Substitutions in a minibinder against a probable L-asparaginase

The target is the probable L-asparaginase (ansA) of Deinococcus radiodurans.

Target sequence: MPASLPRLALIHTGGTIASRPSPDGRGLTPQTPPALPGLEGVQVSEHQPFNLPSPHVTPAHMQQLAHLIEQLAGGHDAVVVTHGTDTLEETAFFLHLCLPAGLPVVLTGSMRHAEEVSWDGPGNLLDAAQVALCPQTAGRGPLVVFGGDIFDARTVTKVHTSAVDAFGGYPGPIGRIDRTAAGPQVHYFARPEPRPTFRPVTLERRVEILYAYAGWQGEGYAGALERADGLVIAALGTGNLPPELLPLIAATDKPVVLATRTHAGPILPVYGYAGGGATLVEAGAIPASFLNAHKARLLLLVLLNLGASREDIRRVFTQGVF

Starting binder: SKVTIELRVDSPEEARKIAWEILQLARKYGAEVYFYVENGKVTFTIEVNDPEEAERIAEEIKKLAEELGLKVEVEVREKE

Computed backbone of the complex, before any changes:
Amino acid sequence: MPASLPRLALIHTGGTIASRPSPDGRGLTPQTPPALPGLEGVQVSEHQPFNLPSPHVTPAHMQQLAHLIEQLAGGHDAVVVTHGTDTLEETAFFLHLCLPAGLPVVLTGSMRHAEEVSWDGPGNLLDAAQVALCPQTAGRGPLVVFGGDIFDARTVTKVHTSAVDAFGGYPGPIGRIDRTAAGPQVHYFARPEPRPTFRPVTLERRVEILYAYAGWQGEGYAGALERADGLVIAALGTGNLPPELLPLIAATDKPVVLATRTHAGPILPVYGYAGGGATLVEAGAIPASFLNAHKARLLLLVLLNLGASREDIRRVFTQGVF
Amino acid sequence: SKVTIELRVDSPEEARKIAWEILQLARKYGAEVYFYVENGKVTFTIEVNDPEEAERIAEEIKKLAEELGLKVEVEVREKE
Repeated sequence: MPASLPRLALIHTGGTIASRPSPDGRGLTPQTPPALPGLEGVQVSEHQPFNLPSPHVTPAHMQQLAHLIEQLAGGHDAVVVTHGTDTLEETAFFLHLCLPAGLPVVLTGSMRHAEEVSWDGPGNLLDAAQVALCPQTAGRGPLVVFGGDIFDARTVTKVHTSAVDAFGGYPGPIGRIDRTAAGPQVHYFARPEPRPTFRPVTLERRVEILYAYAGWQGEGYAGALERADGLVIAALGTGNLPPELLPLIAATDKPVVLATRTHAGPILPVYGYAGGGATLVEAGAIPASFLNAHKARLLLLVLLNLGASREDIRRVFTQGVF
Repeated sequence: SKVTIELRVDSPEEARKIAWEILQLARKYGAEVYFYVENGKVTFTIEVNDPEEAERIAEEIKKLAEELGLKVEVEVREKE
């Protein structure tokens, strides 16, 4: 075995990138573990901790994946993870929270399967591997690579149900990879930032999400609060809720995090009417900063399993220390 | 001591035809799988602790290659 080759761990978890239509017409079946075409001079180890469509992936699977990556770190220079696209952004964010930034980890998937014209799997996989092995990637923590764009795990989200360029987010990609006649070019628009690593032992705590809408009066709030150790509410606009929620939030010591149902932008608690974000924060709600609801849920879940106080949880969310 | 099975395949295209089966075979035996590409050729490496398992794996690989119509080179050697 050549002793000086770069060492890449390729971890398959499922999704369309690892699927093809079944011969019986029942849908997609697991197929075609991709070899990395055109990636010369790299030793690749292959792993498959689970093989799931992304809607079946849970935080427990994400923790299992994080543990595998830590086990592989001593023997590898980079990691690529293939994952179904519906929850890829949640796995990426969980890994961002729970892995140290030193080892490059790049997640990708595909919108099309192997038998479709212009199948995007091989291109995304090759791009992910080349980004993961690029020297400038070191220290950035987990990234998502899709359609030549490189995304930060904190902000990336699936913005279209079916388009090949399905991933976006605010403020957008942090870099690009383009293939040229002279080879791949990787460009980053920002420098990496230091951040903490969170290391929960278990994930037994529960966090539920509620979704605000016009005319919502808090239906489901009491039941969700009873079942959960903390809540996230996908609130309106900059973090506003109907007035009925204000006394409910004031009455609990459990953390209630405000995210927005809006596509982008931070929670800005500036409105003072009953249920306005300023009143909710005064009553004890925690603004999610720029995290969407399902990423806020993961951060809250991790913090609760670490035994963080409500005050510590508020500090992490509001200071953006993640 | 560790024993390795090396499988050489003439192209990435041919390697893709067998790669999934190699991964599944290695999992059956609890073995680690590595590959690299050099000059357009792909080498898979499978590591096991038991020379008898290595010979069985090598024979299964040869059968898989035949079923898929692939010409492959398979070599078993003891790791340093």

All structures and effects on binding here are computed, not measured.

1. Problem: The starting binder has no reliable placement on the target, so its contacts are unknown. What does P12R+Q24E+Y34I do, adding charges to helix 1 and removing an aromatic ring from strand 2? Solution: The mutant fares just as poorly in the prediction. It also lacks a settled position, and the start remains the running best.

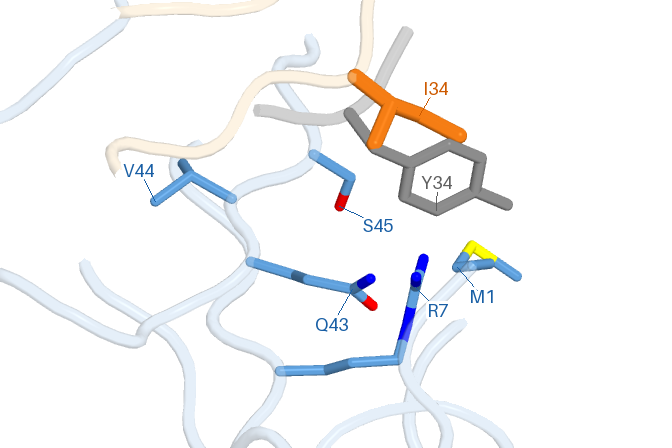
Binder Y34I near target M1, R7, Q43, V44 and S45, with the old side chain gray, the new one orange and target residues blue. The close-ups each come from a single predicted structure, whose polar contacts are dashed; only those that persist from model to model count as bonds in the text.

2. Problem: Q24F+R27W+V42I makes two polar helix 1 residues aromatic and enlarges a valine in strand 3, none with known contacts. Does it help? Solution: The prediction leaves it level with the start, which is kept. Aromatic rings offer surface to bury, but no dependable interface emerges.

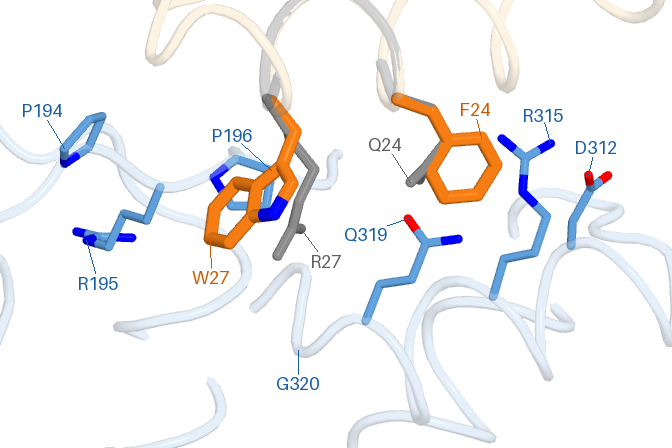
R27W and Q24F near target P196, D312, R315 and G320, with the old binder laid onto the new pose.

3. Problem: R16V+L23K moves a positive charge along helix 1, between positions with no assignable contacts. How does it compare? Solution: It is neither ahead nor behind, and is dropped. With both designs poorly placed, the tie says little about either position.

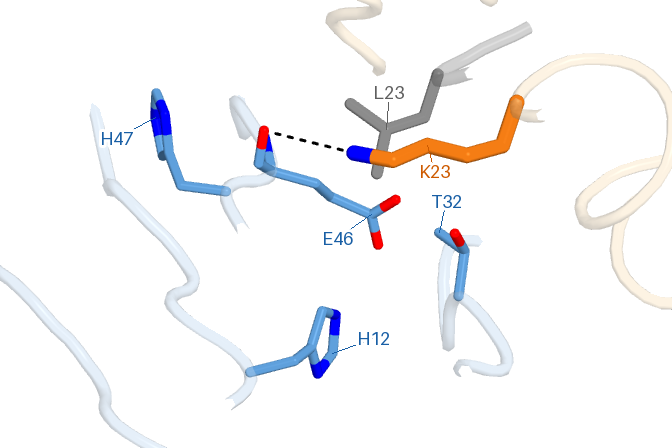
L23K near target H12, T32, E46 and H47.

4. Problem: Y34E+T43V puts an acid on strand 2 and removes a hydroxyl from strand 3, again where contacts are unknown. What follows? Solution: The prediction is as poor as before. The binder's position stays uncertain, and the running best is unchanged.

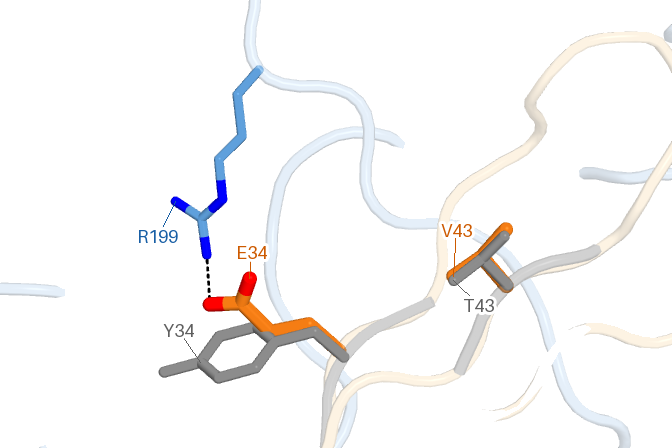
Y34E and T43V with target R199, the old binder laid onto the new pose.

5. Problem: Binder Q24 and R27 have no established partners. What does Q24F+R27W do with V42 left alone? Solution: This mutant comes out ahead in the prediction and becomes the running best. Its placement is still too uncertain for contacts to explain the gain, and neither ring can be credited separately. Comparison with mutant 2 suggests that V42I cancels the pair's benefit.

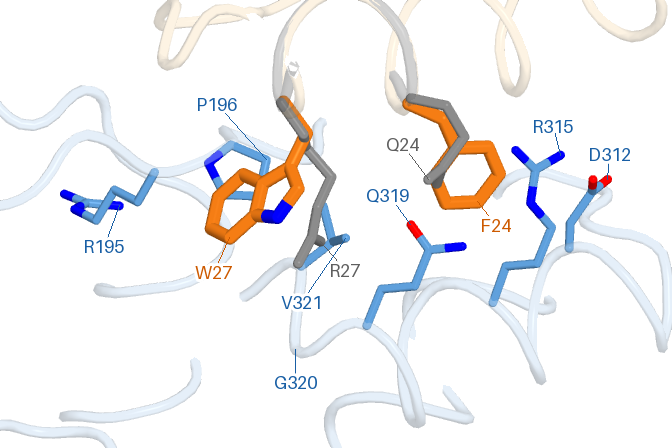
R27W and Q24F near target P196, D312, R315 and V321, with the old binder laid onto the new pose.

6. Problem: W27H+F35Y puts a smaller, more polar ring in helix 1 and adds a hydroxyl in strand 2. With neither old residue reliably placed, which way does it go? Solution: It falls behind, so W27 and F35 stay. One or both positions may prefer a more hydrophobic ring, though there are no trustworthy contacts to show it.

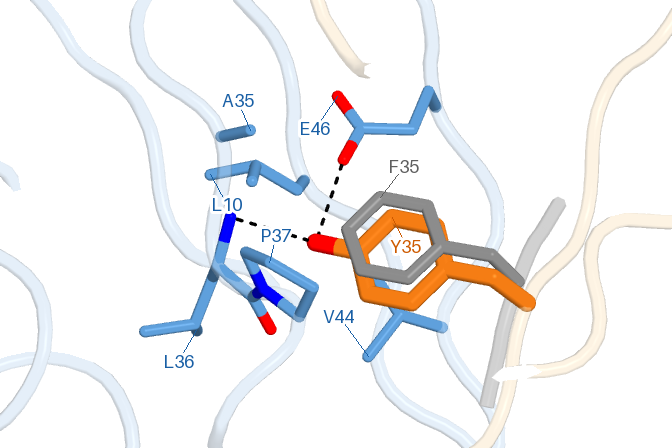
F35Y near target L10, L36, P37 and V44, with the old binder laid onto the new pose.

7. Problem: Binder Y34, on strand 2, still has no known partner. What is the effect of Y34Q? Solution: The prediction puts it ahead, and Q34 joins F24 and W27 in the running best. The binder now takes a defined position, although Q34 makes no lasting contact with the target. Removing the bulky ring may let the strand approach more easily.

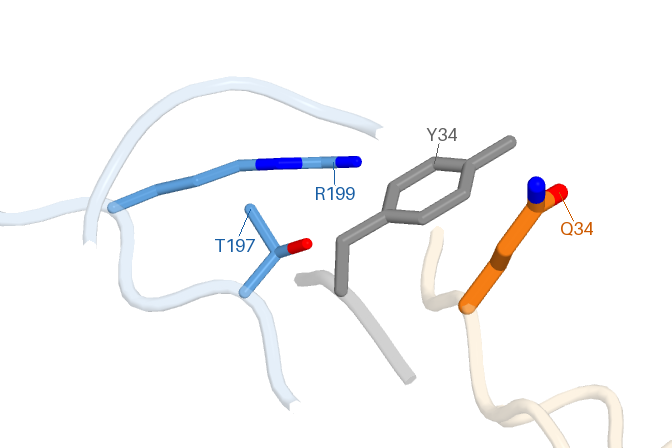
Y34Q beside target T197 and R199.

8. Problem: A19L+E38R enlarges a helix 1 residue and reverses a loop charge. Neither old residue consistently touches the target, so what happens? Solution: The mutant comes out far behind and is discarded. The defined placement is gone. Leucine might crowd the binder's fold, or arginine might bring an unfavorable charge, but the two effects cannot be separated.

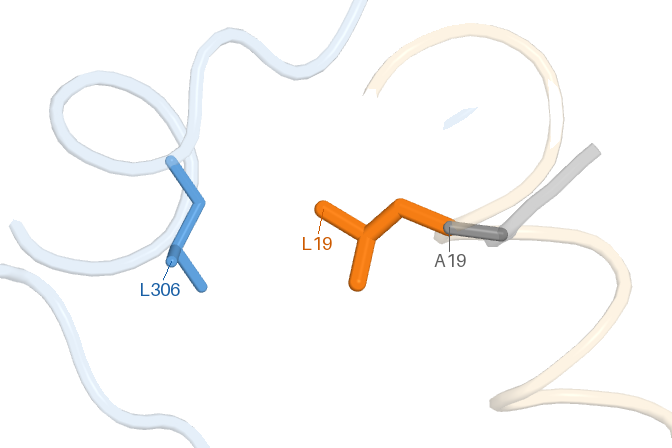
A19L near target L306.

9. Problem: Binder T45 and E47 in strand 3 and V72 in a loop make no regular target contact. How does T45W+E47R+V72I fare? Solution: It is probably behind, and the running best stands. None of the new side chains engages the target. Elsewhere, the backbone of binder F35 gains a hydrogen bond to target R199, while binder W20 loses target V316. These shifts offer no clear explanation.

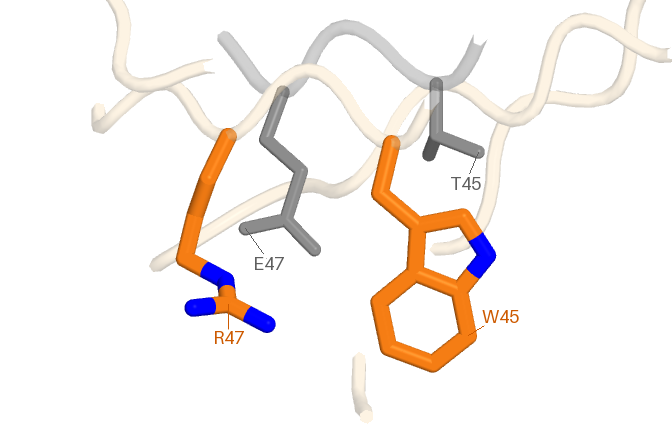
T45W and E47R, with no target residue close enough to draw.

10. Problem: E32Q+Q34E moves a negative charge along strand 2, between residues without steady target partners. Does the move matter? Solution: It comes out behind in the prediction and is not kept. The binder no longer settles in a clear position, so contacts cannot show which substitution is responsible.

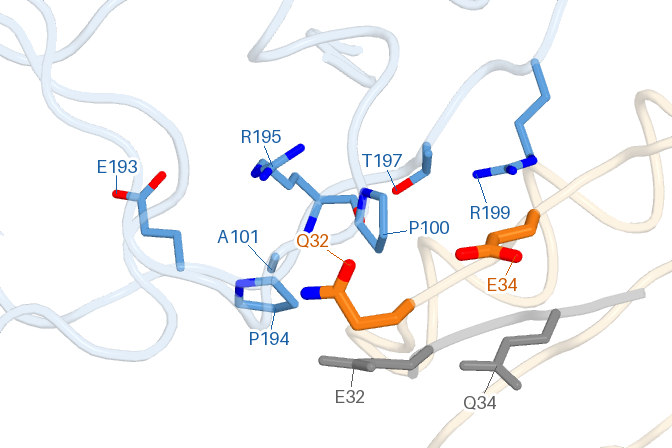
E32Q and Q34E near target E193, R195, T197 and R199.

11. Problem: Binder L23 in helix 1 rests against target F198 and V321, while loop residue V37 has no persistent contact. What does L23I+V37I do? Solution: The running best stays ahead of this mutant, whose placement becomes unreliable. Isoleucine branches closer to the backbone than leucine and may fit poorly at 23, though this pair does not isolate that effect.

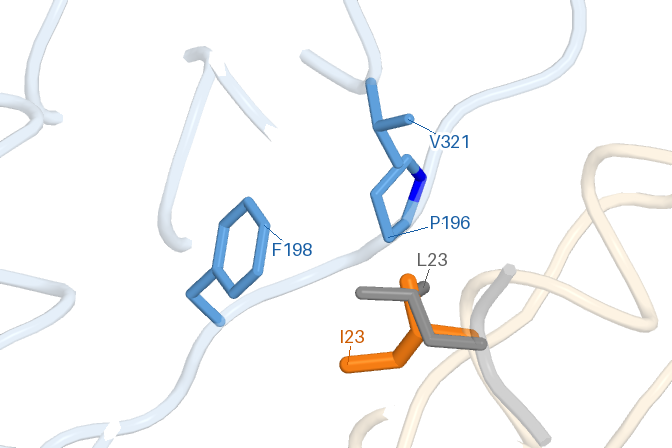
L23I with target P196, F198 and V321.

12. Problem: Neither Q34 nor V37 of the binder holds a regular target contact. What comes of Q34E+V37I? Solution: The pair comes out ahead, and both are carried forward. E34 forms a salt bridge with target R199, I37 just grazes target L306, and binder W20 loses target V316. The charge pairing is a plausible reason, but neither substitution is tested alone. E34 brings no gain in mutants 4 and 10, so any benefit seems to depend on the surrounding sequence.

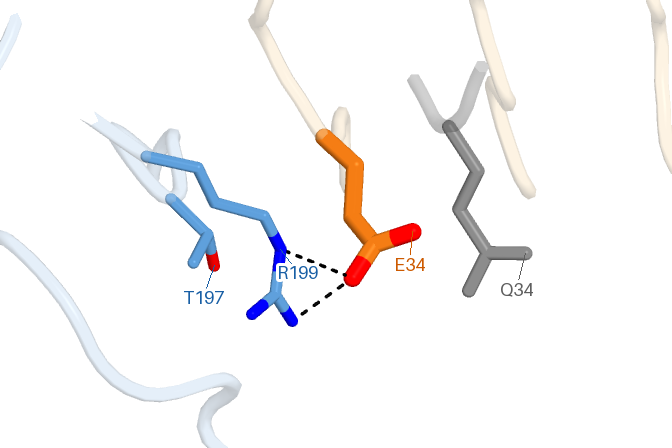
Q34E beside target T197 and R199.

13. Problem: Binder L23 now lies against target P196, F198 and V321. What does L23I do by itself? Solution: It lands far behind in the prediction, and leucine is retained. I23 keeps only P196. Binder W27 trades target P196 and G320 for Q319, binder W20 picks up F198 and V316, and the E34 salt bridge breaks. The altered branching seems to shift the whole interface, which also fits mutant 11.

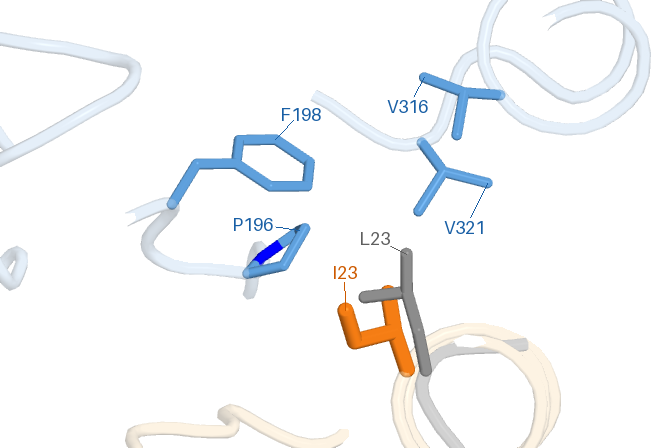
L23I among target P196, F198, V316 and V321.

14. Problem: Binder W20 in helix 1 covers target L303, L306, A308 and D312. Binder V33 in strand 2 touches target P196 and shares a backbone hydrogen bond with T197. How does W20I+V33Q compare? Solution: It trails the running best by a wide margin and is dropped. No reliable placement survives. Isoleucine likely cannot cover the surface that tryptophan does, and polar glutamine may suit the proline less well than valine; either could account for the loss.

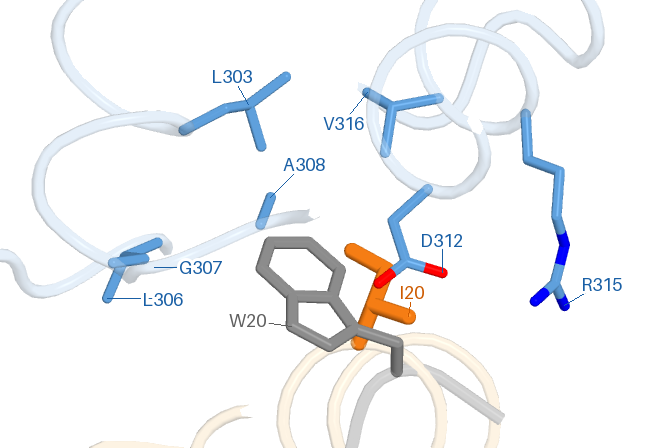
W20I near target L303, L306, A308 and D312.

15. Problem: Binder T45 and E47 still lack steady target contacts. What does T45W+E47R do with V72 unchanged? Solution: This mutant comes out behind and is set aside. Neither new residue engages the target. Binder W20 gains target F198, but V33 loses both its packing and its hydrogen bond, and E34 loses its salt bridge. Changes in strand 3 may disturb strand 2 indirectly, and the result agrees with the probable setback in mutant 9.

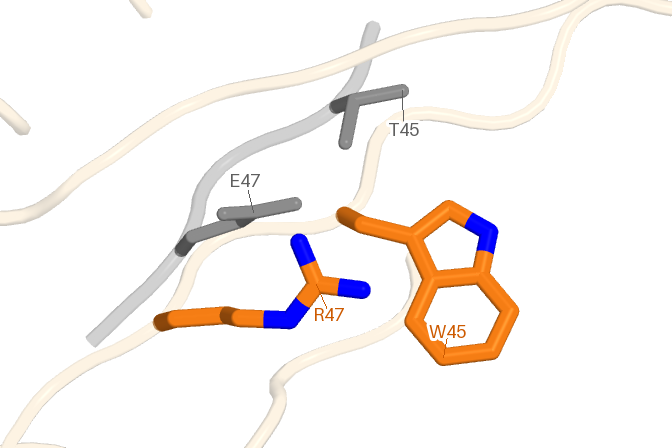
T45W and E47R, with no target residue near enough to appear.

The best design overall is mutant 12, which carries Q24F+R27W+Y34E+V37I relative to the start. It comes out far ahead of the start, although its predicted interface is still weak.

Final binder: SKVTIELRVDSPEEARKIAWEILFLAWKYGAEVEFYIENGKVTFTIEVNDPEEAERIAEEIKKLAEELGLKVEVEVREKE

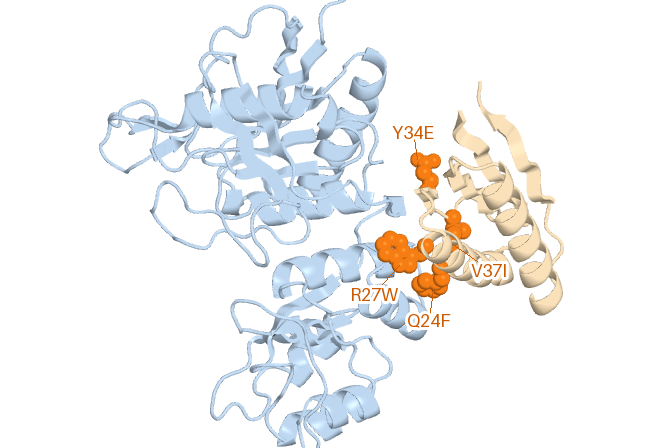
The final complex, with the target pale blue, the binder pale orange and side chains that differ from the start as orange spheres.

What does this target want from a binder? The predictions favor a helix with large hydrophobic side chains along one face. Binder W20 covers target L303, L306, A308 and D312, and L23 fits against P196, F198 and V321. Binder F24 lies on target D312, R315, V316 and V321, and W27 on P196, G320 and V321. Binder R16 adds a hydrogen bond to the backbone of target L306, and binder E21 pairs with target R315, though it also sits near the like charge of D312.

Beside the helix, the predictions favor a strand that pairs with the target's backbone, binder V33 bonding to T197 and binder F35 to T197 and R199. Their hydrophobic side chains also pack, V33 against target P196 and F35 against F198 and L306. Target R199 meets an acid at binder position 34 and the ring of binder Y36.

The predictions most clearly disfavor isoleucine at 23, and they prefer glutamine to tyrosine at 34. Judged only as pairs, W20I+V33Q, A19L+E38R, W27H+F35Y, E32Q+Q34E and T45W+E47R are also disfavored. Several of these alter residues with no steady target contact, so such positions cannot be assumed free to change.